Covering greasy side chains is only part of the problem on a surface that mixes them with charged and polar groups, since any polar group that loses its water needs a new partner. The target here, elongation factor 1-beta from Candidatus Marsarchaeota, presents such a mixture across its strands and loops.

The target sequence is: MAKGKVVVVAKIYPKDINTDRNMILQLLSLKLNGIAEIKKVEEEPIAFGLVALKLHMVLPEDTEGGTDVIENAASSIELISNVEITHVYRL

The binder, a nanobody (VHH), starts as: QLQLVESGGGLVQAGGSLRLSCTASGSTYAMGWFRQGPGKEREFVAYILINRGLTYYADSVKGRFTISRDNAKNTLYLQMNSLKSEDTAVYYCAANSLLSPSTEVWGKGTRVTVSS

Structure prediction before any mutation:
């Protein structure tokens, strides 16, 4: 009857140190519209001025392809060098 | 304490090549090269995230410089090709320690002079 939700935590690595992280957020939000809701955004300093985005996203547990929808959306954004799914858990 | 020892700087003609080396005394998770030219602020050149193997380059050096690491020797390299006069600078090796990740450690620098 009621469908469960999952939280997916992903770390987004920008293309380089000068990449506009707000632009990444805007593009990713557009790509994920109707698919996943970004609930929390954190900035994680990595090294020497590179800052990754740590996103907490909510999507239906039965989403076809699981976390692939997030990875595919991120792969379509040229400003992103890598995406890492770090956690997945149920609400 | 993590220490970095640099070598390989010198005088080179424009269009030439040099390879810089930096040996770390301990475990690192990120290492890189920065430079400071005459009258300029220190600027990023290249770095590597060791556990992920990801490399990053400043736009001004992409396609000409290659950063690499020899894990067995705990040594970072910067291969500099097609050198230009604007590459003249003191080049600094820098690293973040696994034991003190918030602390950046810097080498003393090695001077590179590119003559035309």
């Amino acid at each position: 009857m009621a469908k469960g939700k999952v939280v997916v935590v992903a770390k987004i690595y920008p293309k380089d140190i000068n990449t506009d992280r707000n632009m990444i957020l805007q593009l990713l939000s557009l790509k994920l519209n109707g698919i996943a809701e970004i609930k929390k955004v954190e900035e994680e300093p990595i090294a020497f001025g590179l800052v990754a985005l740590k996103l907490h996203m909510v999507l239906p547990e039965d989403t076809e392809g699981g976390t692939d929808v997030i990875e595919n959306a991120a792969s379509s954004i040229e400003l992103i060098s890598n995406v890492e799914i770090t956690h997945v858990y149920r609400l | 304490q993590l220490q970095l020892v640099e070598s390989g700087g010198g005088l080179v003609q424009a269009g030439g090549s040099l390879r810089l080396s930096c040996t770390a005394s301990g475990s690192t998770y990120a290492m890189g090269w920065f430079r400071q030219g005459p009258g300029k602020e220190r600027e990023f050149v290249a770095y590597i995230l060791i556990n992920r193997g990801l490399t990053y380059y400043a736009d001004s050096v992409k396609g000409r410089f290659t950063i690499s690491r020899d894990n067995a020797k705990n040594t970072l390299y910067l291969q500099m090709n097609s050198l230009k006069s604007e590459d003249t600078a003191v080049y600094y090796c820098a690293a973040n320690s696994l034991l003190s990740p918030s602390t950046e450690v810097w080498g003393k620098g090695t001077r590179v002079t590119v003559s035309s």

Numbering runs sequentially along each chain and follows no antibody scheme. All structures and binding changes are computational predictions, not observations. Each variant is made from, and compared with, the best design so far, called the baseline.

Leucine in place of the binder's Tyr56 is expected to weaken binding. The mutation removes an aromatic ring and a hydroxyl, but neither design can be placed reliably on the target, so contacts cannot explain the loss.

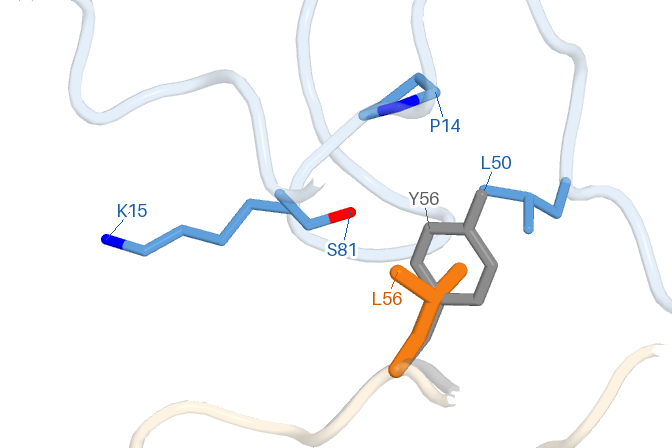
Leucine (orange) in place of Tyr56 (gray), with target Pro14, Lys15, Leu50 and Ser81 (blue) and the old binder laid onto the new pose. Throughout, dashed lines are the polar contacts of just the one model drawn; the text goes by what most predictions agree on, which may be fewer bonds.

Introduced into the binder, arginine in place of Tyr47 gives a lower predicted affinity. A flexible cation replaces a ring, but the binding geometry remains uncertain, and so does the cause.

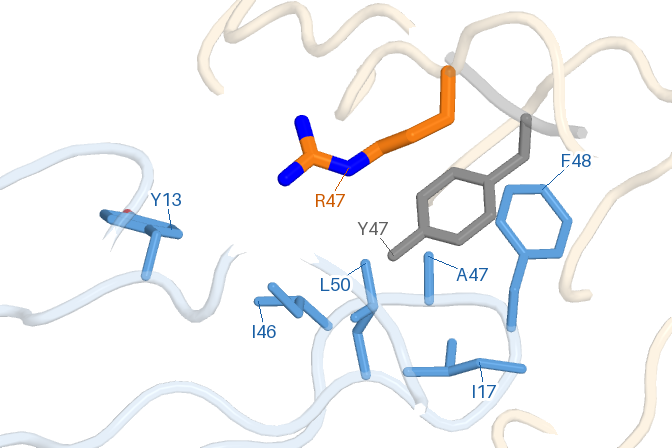
Arginine in place of Tyr47, with target residues including Ile17, Phe48 and Leu50.

The computed effect of tryptophan in place of Arg52 is detrimental. Again there is no dependable pose to interpret, and the starting design remains the baseline.

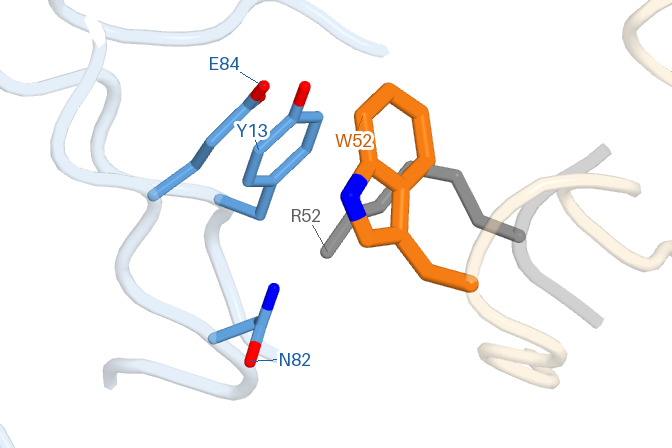
Tryptophan in place of Arg52, with target Tyr13, Asn82 and Glu84.

Phenylalanine in place of Tyr47 is expected to improve binding greatly. A well-defined complex now appears, with the new ring against the target's Ile17, Phe48 and Leu50. The two side chains differ only by a hydroxyl, which is plausibly costly to bury among three side chains that cannot hydrogen-bond to it. This variant becomes the baseline.

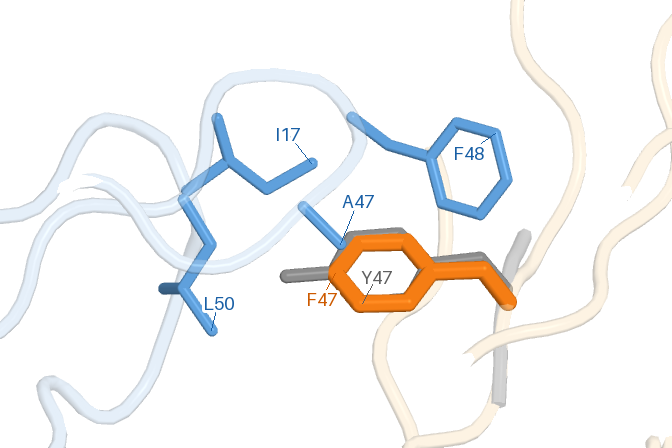
Phenylalanine in place of Tyr47, with target Ile17, Ala47, Phe48 and Leu50.

With valine in place of Tyr29, predicted affinity is roughly conserved. Tyrosine lies against the target's Ile46 and hydrogen-bonds to its backbone, whereas valine makes no lasting contact. A hydrogen bond can therefore be worth little, perhaps because water serves equally well. The baseline keeps tyrosine.

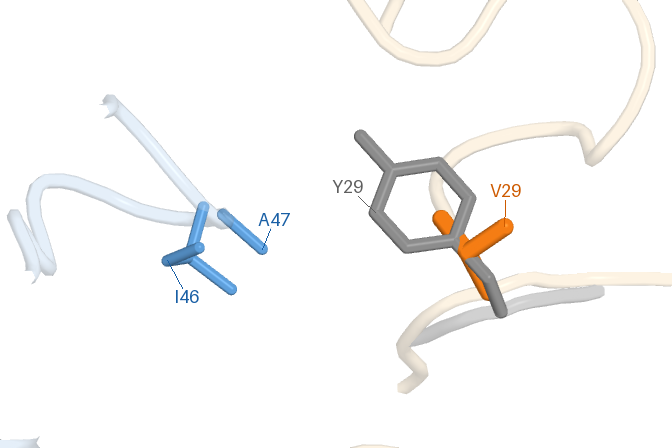
Valine in place of Tyr29, with target Ile46 and Ala47.

The modelled effect of valine in place of Leu54 is unfavorable. Leucine touches both Tyr13 and Asn82 of the target, while valine keeps only Asn82. Both are hydrophobic, but the shorter one apparently cannot reach the aromatic ring.

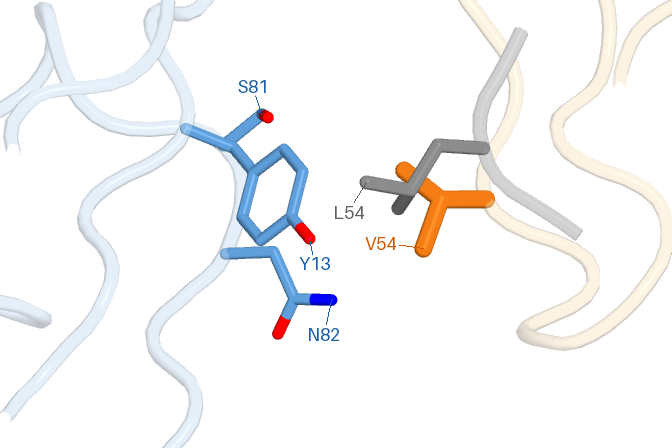
Valine in place of Leu54, with target Tyr13, Ser81 and Asn82.

Glutamate in place of Leu54 is expected to weaken binding. It gains a hydrogen bond to the target's Asn82 but gives up Tyr13, and the binder's Tyr56 loses its hydrogen bonds to the target's Ser81 and Pro14 backbone. One new polar contact seems poor payment for lost packing and a disturbed neighbor, and leucine stays.

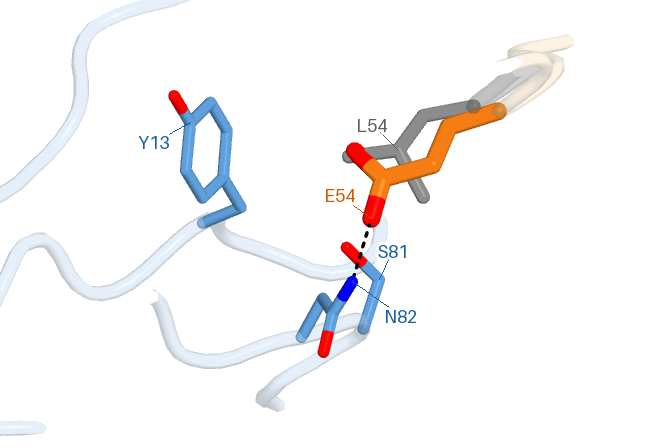
Glutamate in place of Leu54, with target Tyr13, Ser81 and Asn82.

Leucine in place of Tyr29 gives about the same computed affinity. It only grazes the target's Ile46 and lacks tyrosine's bond to the backbone there, further evidence that this contact contributes little. The baseline is unchanged.

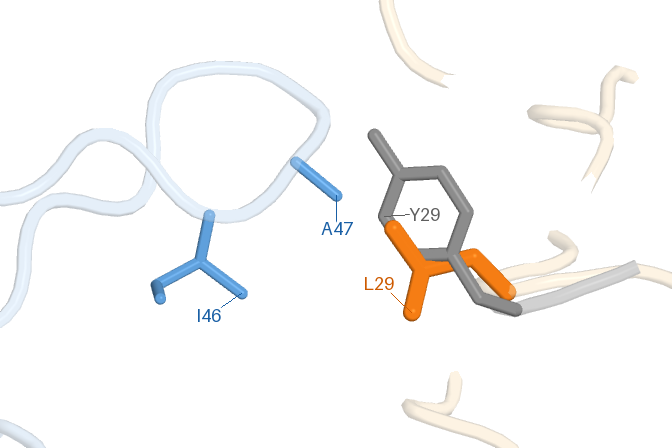
Leucine in place of Tyr29, with target Ile46 and Ala47.

The predicted effect of lysine in place of Gly32 is severely detrimental. Glycine just brushes the target's Phe48, and with lysine the complex is no longer well defined. There is probably no room for a long, charged side chain here, though an uncertain pose cannot confirm this.

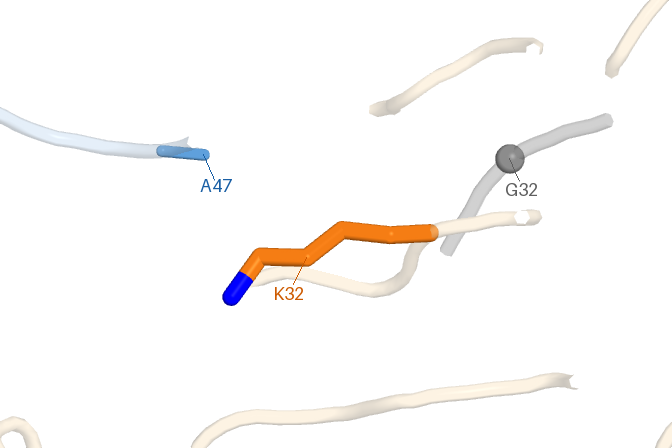
Lysine in place of Gly32, with target Ala47.

Serine in place of Ala30 is expected to weaken binding. Alanine's methyl rests against the target's Phe48, whereas serine makes only glancing contact with Ala47 and Phe48. The added hydroxyl presumably suits this nonpolar loop poorly, and alanine is retained.

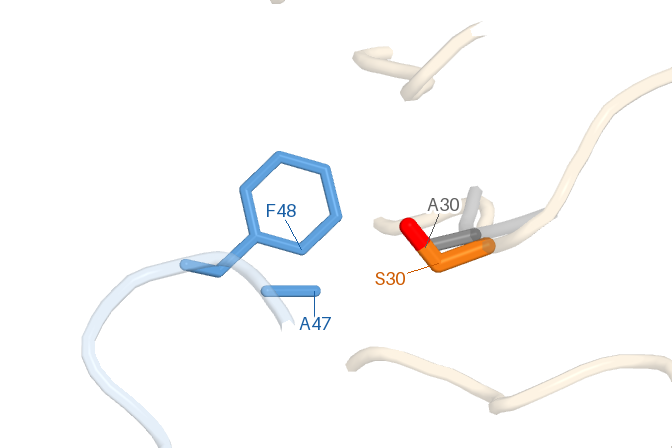
Serine in place of Ala30, with target Ala47 and Phe48.

Introduced into the binder, histidine in place of Asn96 gives an improved predicted affinity. Asparagine scarcely reaches the target's Ala47 and Phe48, while histidine settles against both. Its flat ring likely offers the loop a broader surface than a small amide can. His96 joins Phe47 in the baseline.

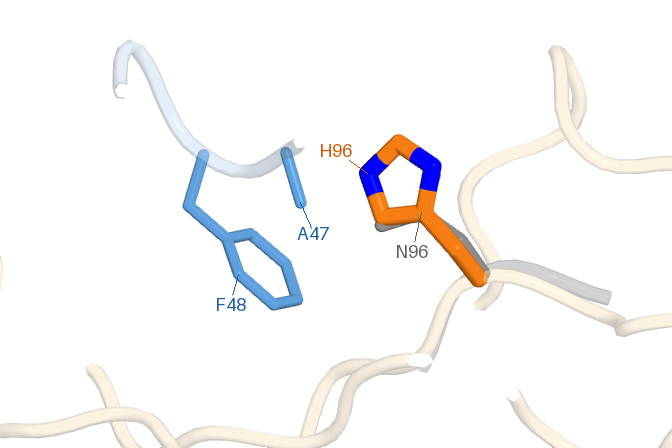
Histidine in place of Asn96, with target Ala47 and Phe48.

On this baseline, the computed effect of leucine in place of Tyr56 is strongly unfavorable. Tyrosine hydrogen-bonds to the target's Ser81 and Pro14 backbone while lying against Lys15, Asp16 and Leu50. Leucine keeps only Leu50, which suggests that both ring and hydroxyl are useful here.

The disturbance also spreads. The binder's Lys62 loses its salt bridge to target Asp16, and the binder's Arg52 loses its hydrogen bond to target Asn82 and its packing with Glu84, coming close to the like-charged Lys11 of the target.

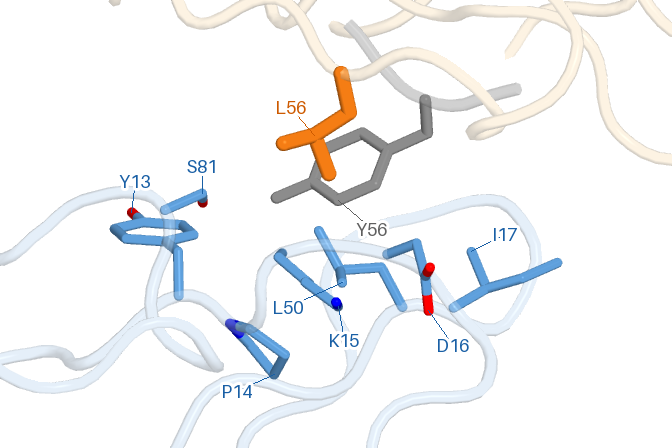
Leucine in place of Tyr56, with target residues including Pro14, Lys15, Asp16, Leu50 and Ser81.

Arginine in place of Asn51, together with leucine in place of Arg52, is expected to improve binding. Beforehand, Asn51 has no stable partner, while Arg52 contacts the target's Tyr13, hydrogen-bonds to Asn82 and forms a salt bridge with Glu84. Afterwards, Arg51 supplies that salt bridge and Leu52 covers Tyr13. Dividing the charged and nonpolar jobs between two residues may outweigh the lost hydrogen bond, but neither mutation can be credited alone. Both enter the baseline.

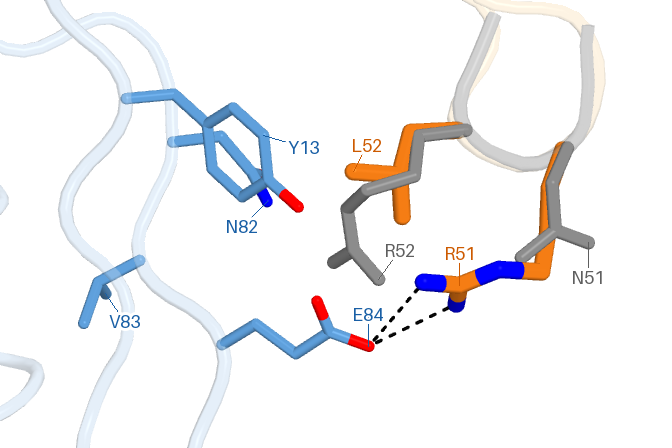
Arginine in place of Asn51 and leucine in place of Arg52, with target Tyr13, Asn82, Val83 and Glu84.

Isoleucine in place of Phe47, combined with valine in place of Tyr56, gives a much lower predicted affinity. Of phenylalanine's three target partners, isoleucine retains only Phe48. Valine touches only the target's Asp16 and makes neither of tyrosine's hydrogen bonds, and the binder's Ala30 also comes away from Phe48. Smaller branched side chains seem unable to span what the rings cover, although the loss cannot be apportioned between them.

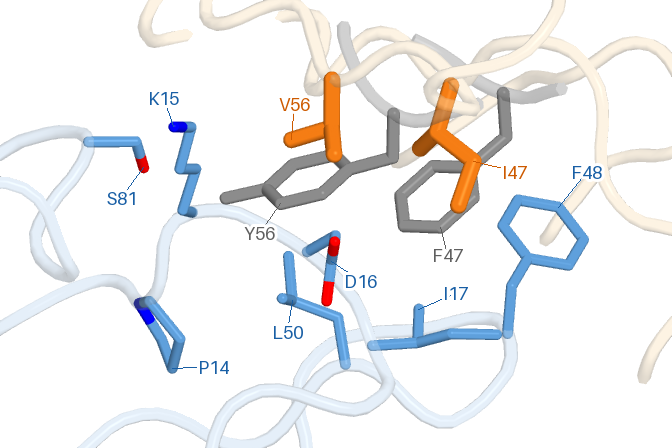
Isoleucine in place of Phe47 and valine in place of Tyr56, with target residues including Asp16, Ile17, Phe48, Leu50 and Ser81.

The joint effect of tyrosine in place of Phe47 and asparagine in place of His96 is predicted to be highly detrimental. Asparagine keeps the target's Phe48 but loses Ala47. Tyrosine meets the same three target residues as phenylalanine, so contacts alone hardly explain so large a drop. Both mutations reverse earlier single gains and probably both contribute, with the cost of burying a hydroxyl again a reasonable suspect.

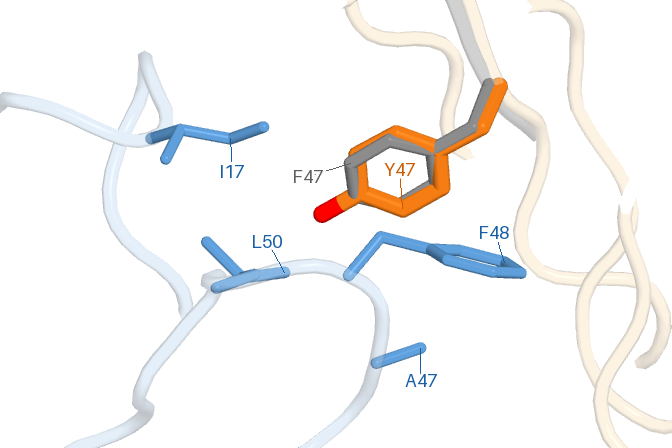
Tyrosine in place of Phe47, with target Ile17, Ala47, Phe48 and Leu50.

Glycine in place of Tyr29 is expected to leave binding about as it is. The hydrogen bond to the target's Ile46 backbone disappears and no steady contact replaces it. Even the whole side chain appears dispensable, but removing it brings no gain, so the baseline stands.

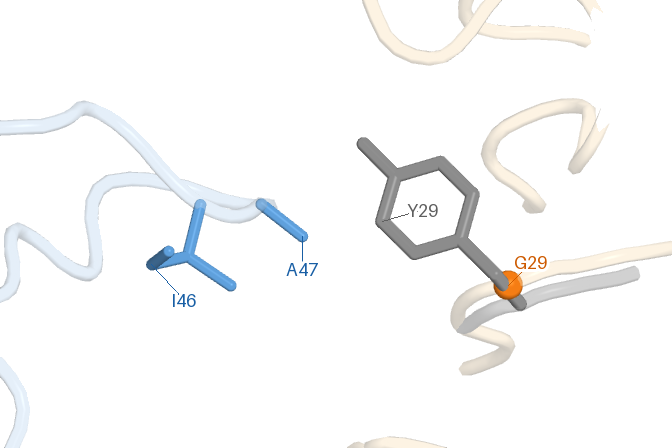
Glycine in place of Tyr29, with target Ile46 and Ala47.

Introduced together, valines in place of Phe47 and Ala94 give a reduced computed affinity. Val47 holds the target's Phe48 but loses Ile17 and Leu50, while Val94 touches Phe48 as alanine does. Other binder residues adjust: Phe44, Leu49 and Tyr56 pick up target Phe48, Leu50 and Ile17 respectively, and Ala30 loses Phe48. These shifts may partly compensate for the missing ring, but the separate effects of the two mutations are unknown, and neither is kept.

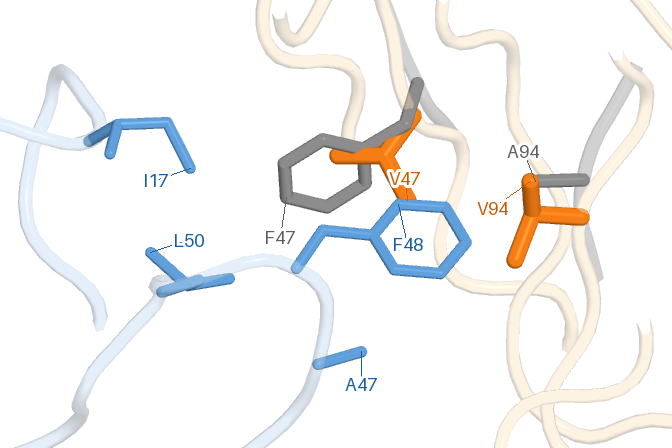
Valines in place of Phe47 and Ala94, with target Ile17, Ala47, Phe48 and Leu50.

The modelled effect of arginine in place of Leu54 is strongly detrimental. Arginine leaves the target's Tyr13 and Asn82 and lies against Ser81 instead. Valine, glutamate and arginine all differ in charge, yet all lose Tyr13, which points to leucine's fit against that ring as the important feature.

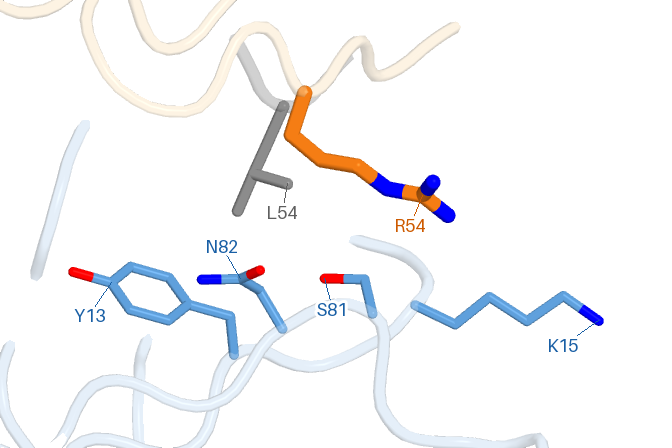
Arginine in place of Leu54, with target Tyr13, Lys15, Ser81 and Asn82.

The best design overall carries phenylalanine in place of Tyr47, arginine in place of Asn51, leucine in place of Arg52 and histidine in place of Asn96. It is predicted to bind far better than the starting nanobody, through a confidently modelled interface.

Its sequence is: QLQLVESGGGLVQAGGSLRLSCTASGSTYAMGWFRQGPGKEREFVAFILIRLGLTYYADSVKGRFTISRDNAKNTLYLQMNSLKSEDTAVYYCAAHSLLSPSTEVWGKGTRVTVSS

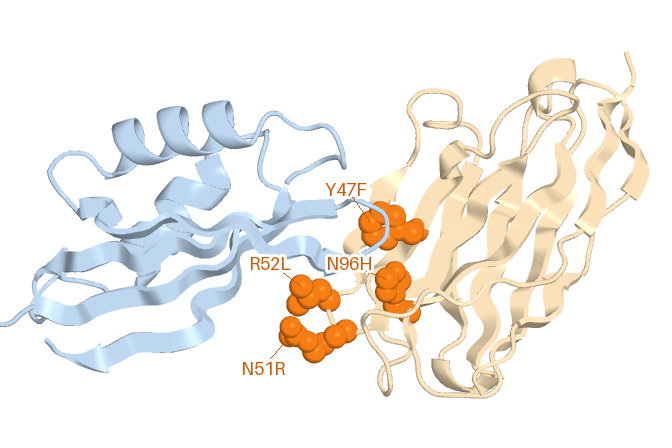
The whole final complex, with the target pale blue, the binder pale orange and the side chains that differ from the start as orange spheres.

The predictions favor, first, close and largely nonpolar cover for the target's Ile17, Phe48 and Leu50. Phenylalanine at binder position 47 spans all three. The binder's Ala30, Phe34, Ala94, His96 and Glu104 also gather around Phe48, with the histidine ring extending to target Ala47. Small residues are preferred at two places nearby: alanine over serine at binder position 30, and glycine over lysine at 32.

They also favor tyrosine at binder position 56, where the ring packs and the hydroxyl has partners in the target's Ser81 and Pro14 backbone. Leucine suits position 54, beside target Tyr13, and the binder's Leu52 and Arg51 are favored as a pair, one covering that ring and the other matching the charge of target Glu84. Binder position 29 tolerates every replacement tried.

The changes to avoid, by these predictions, are added hydroxyls or charges facing the hydrophobic patch, a shorter or charged side chain at binder position 54, and smaller aliphatic residues in place of the aromatic rings at 47 and 56.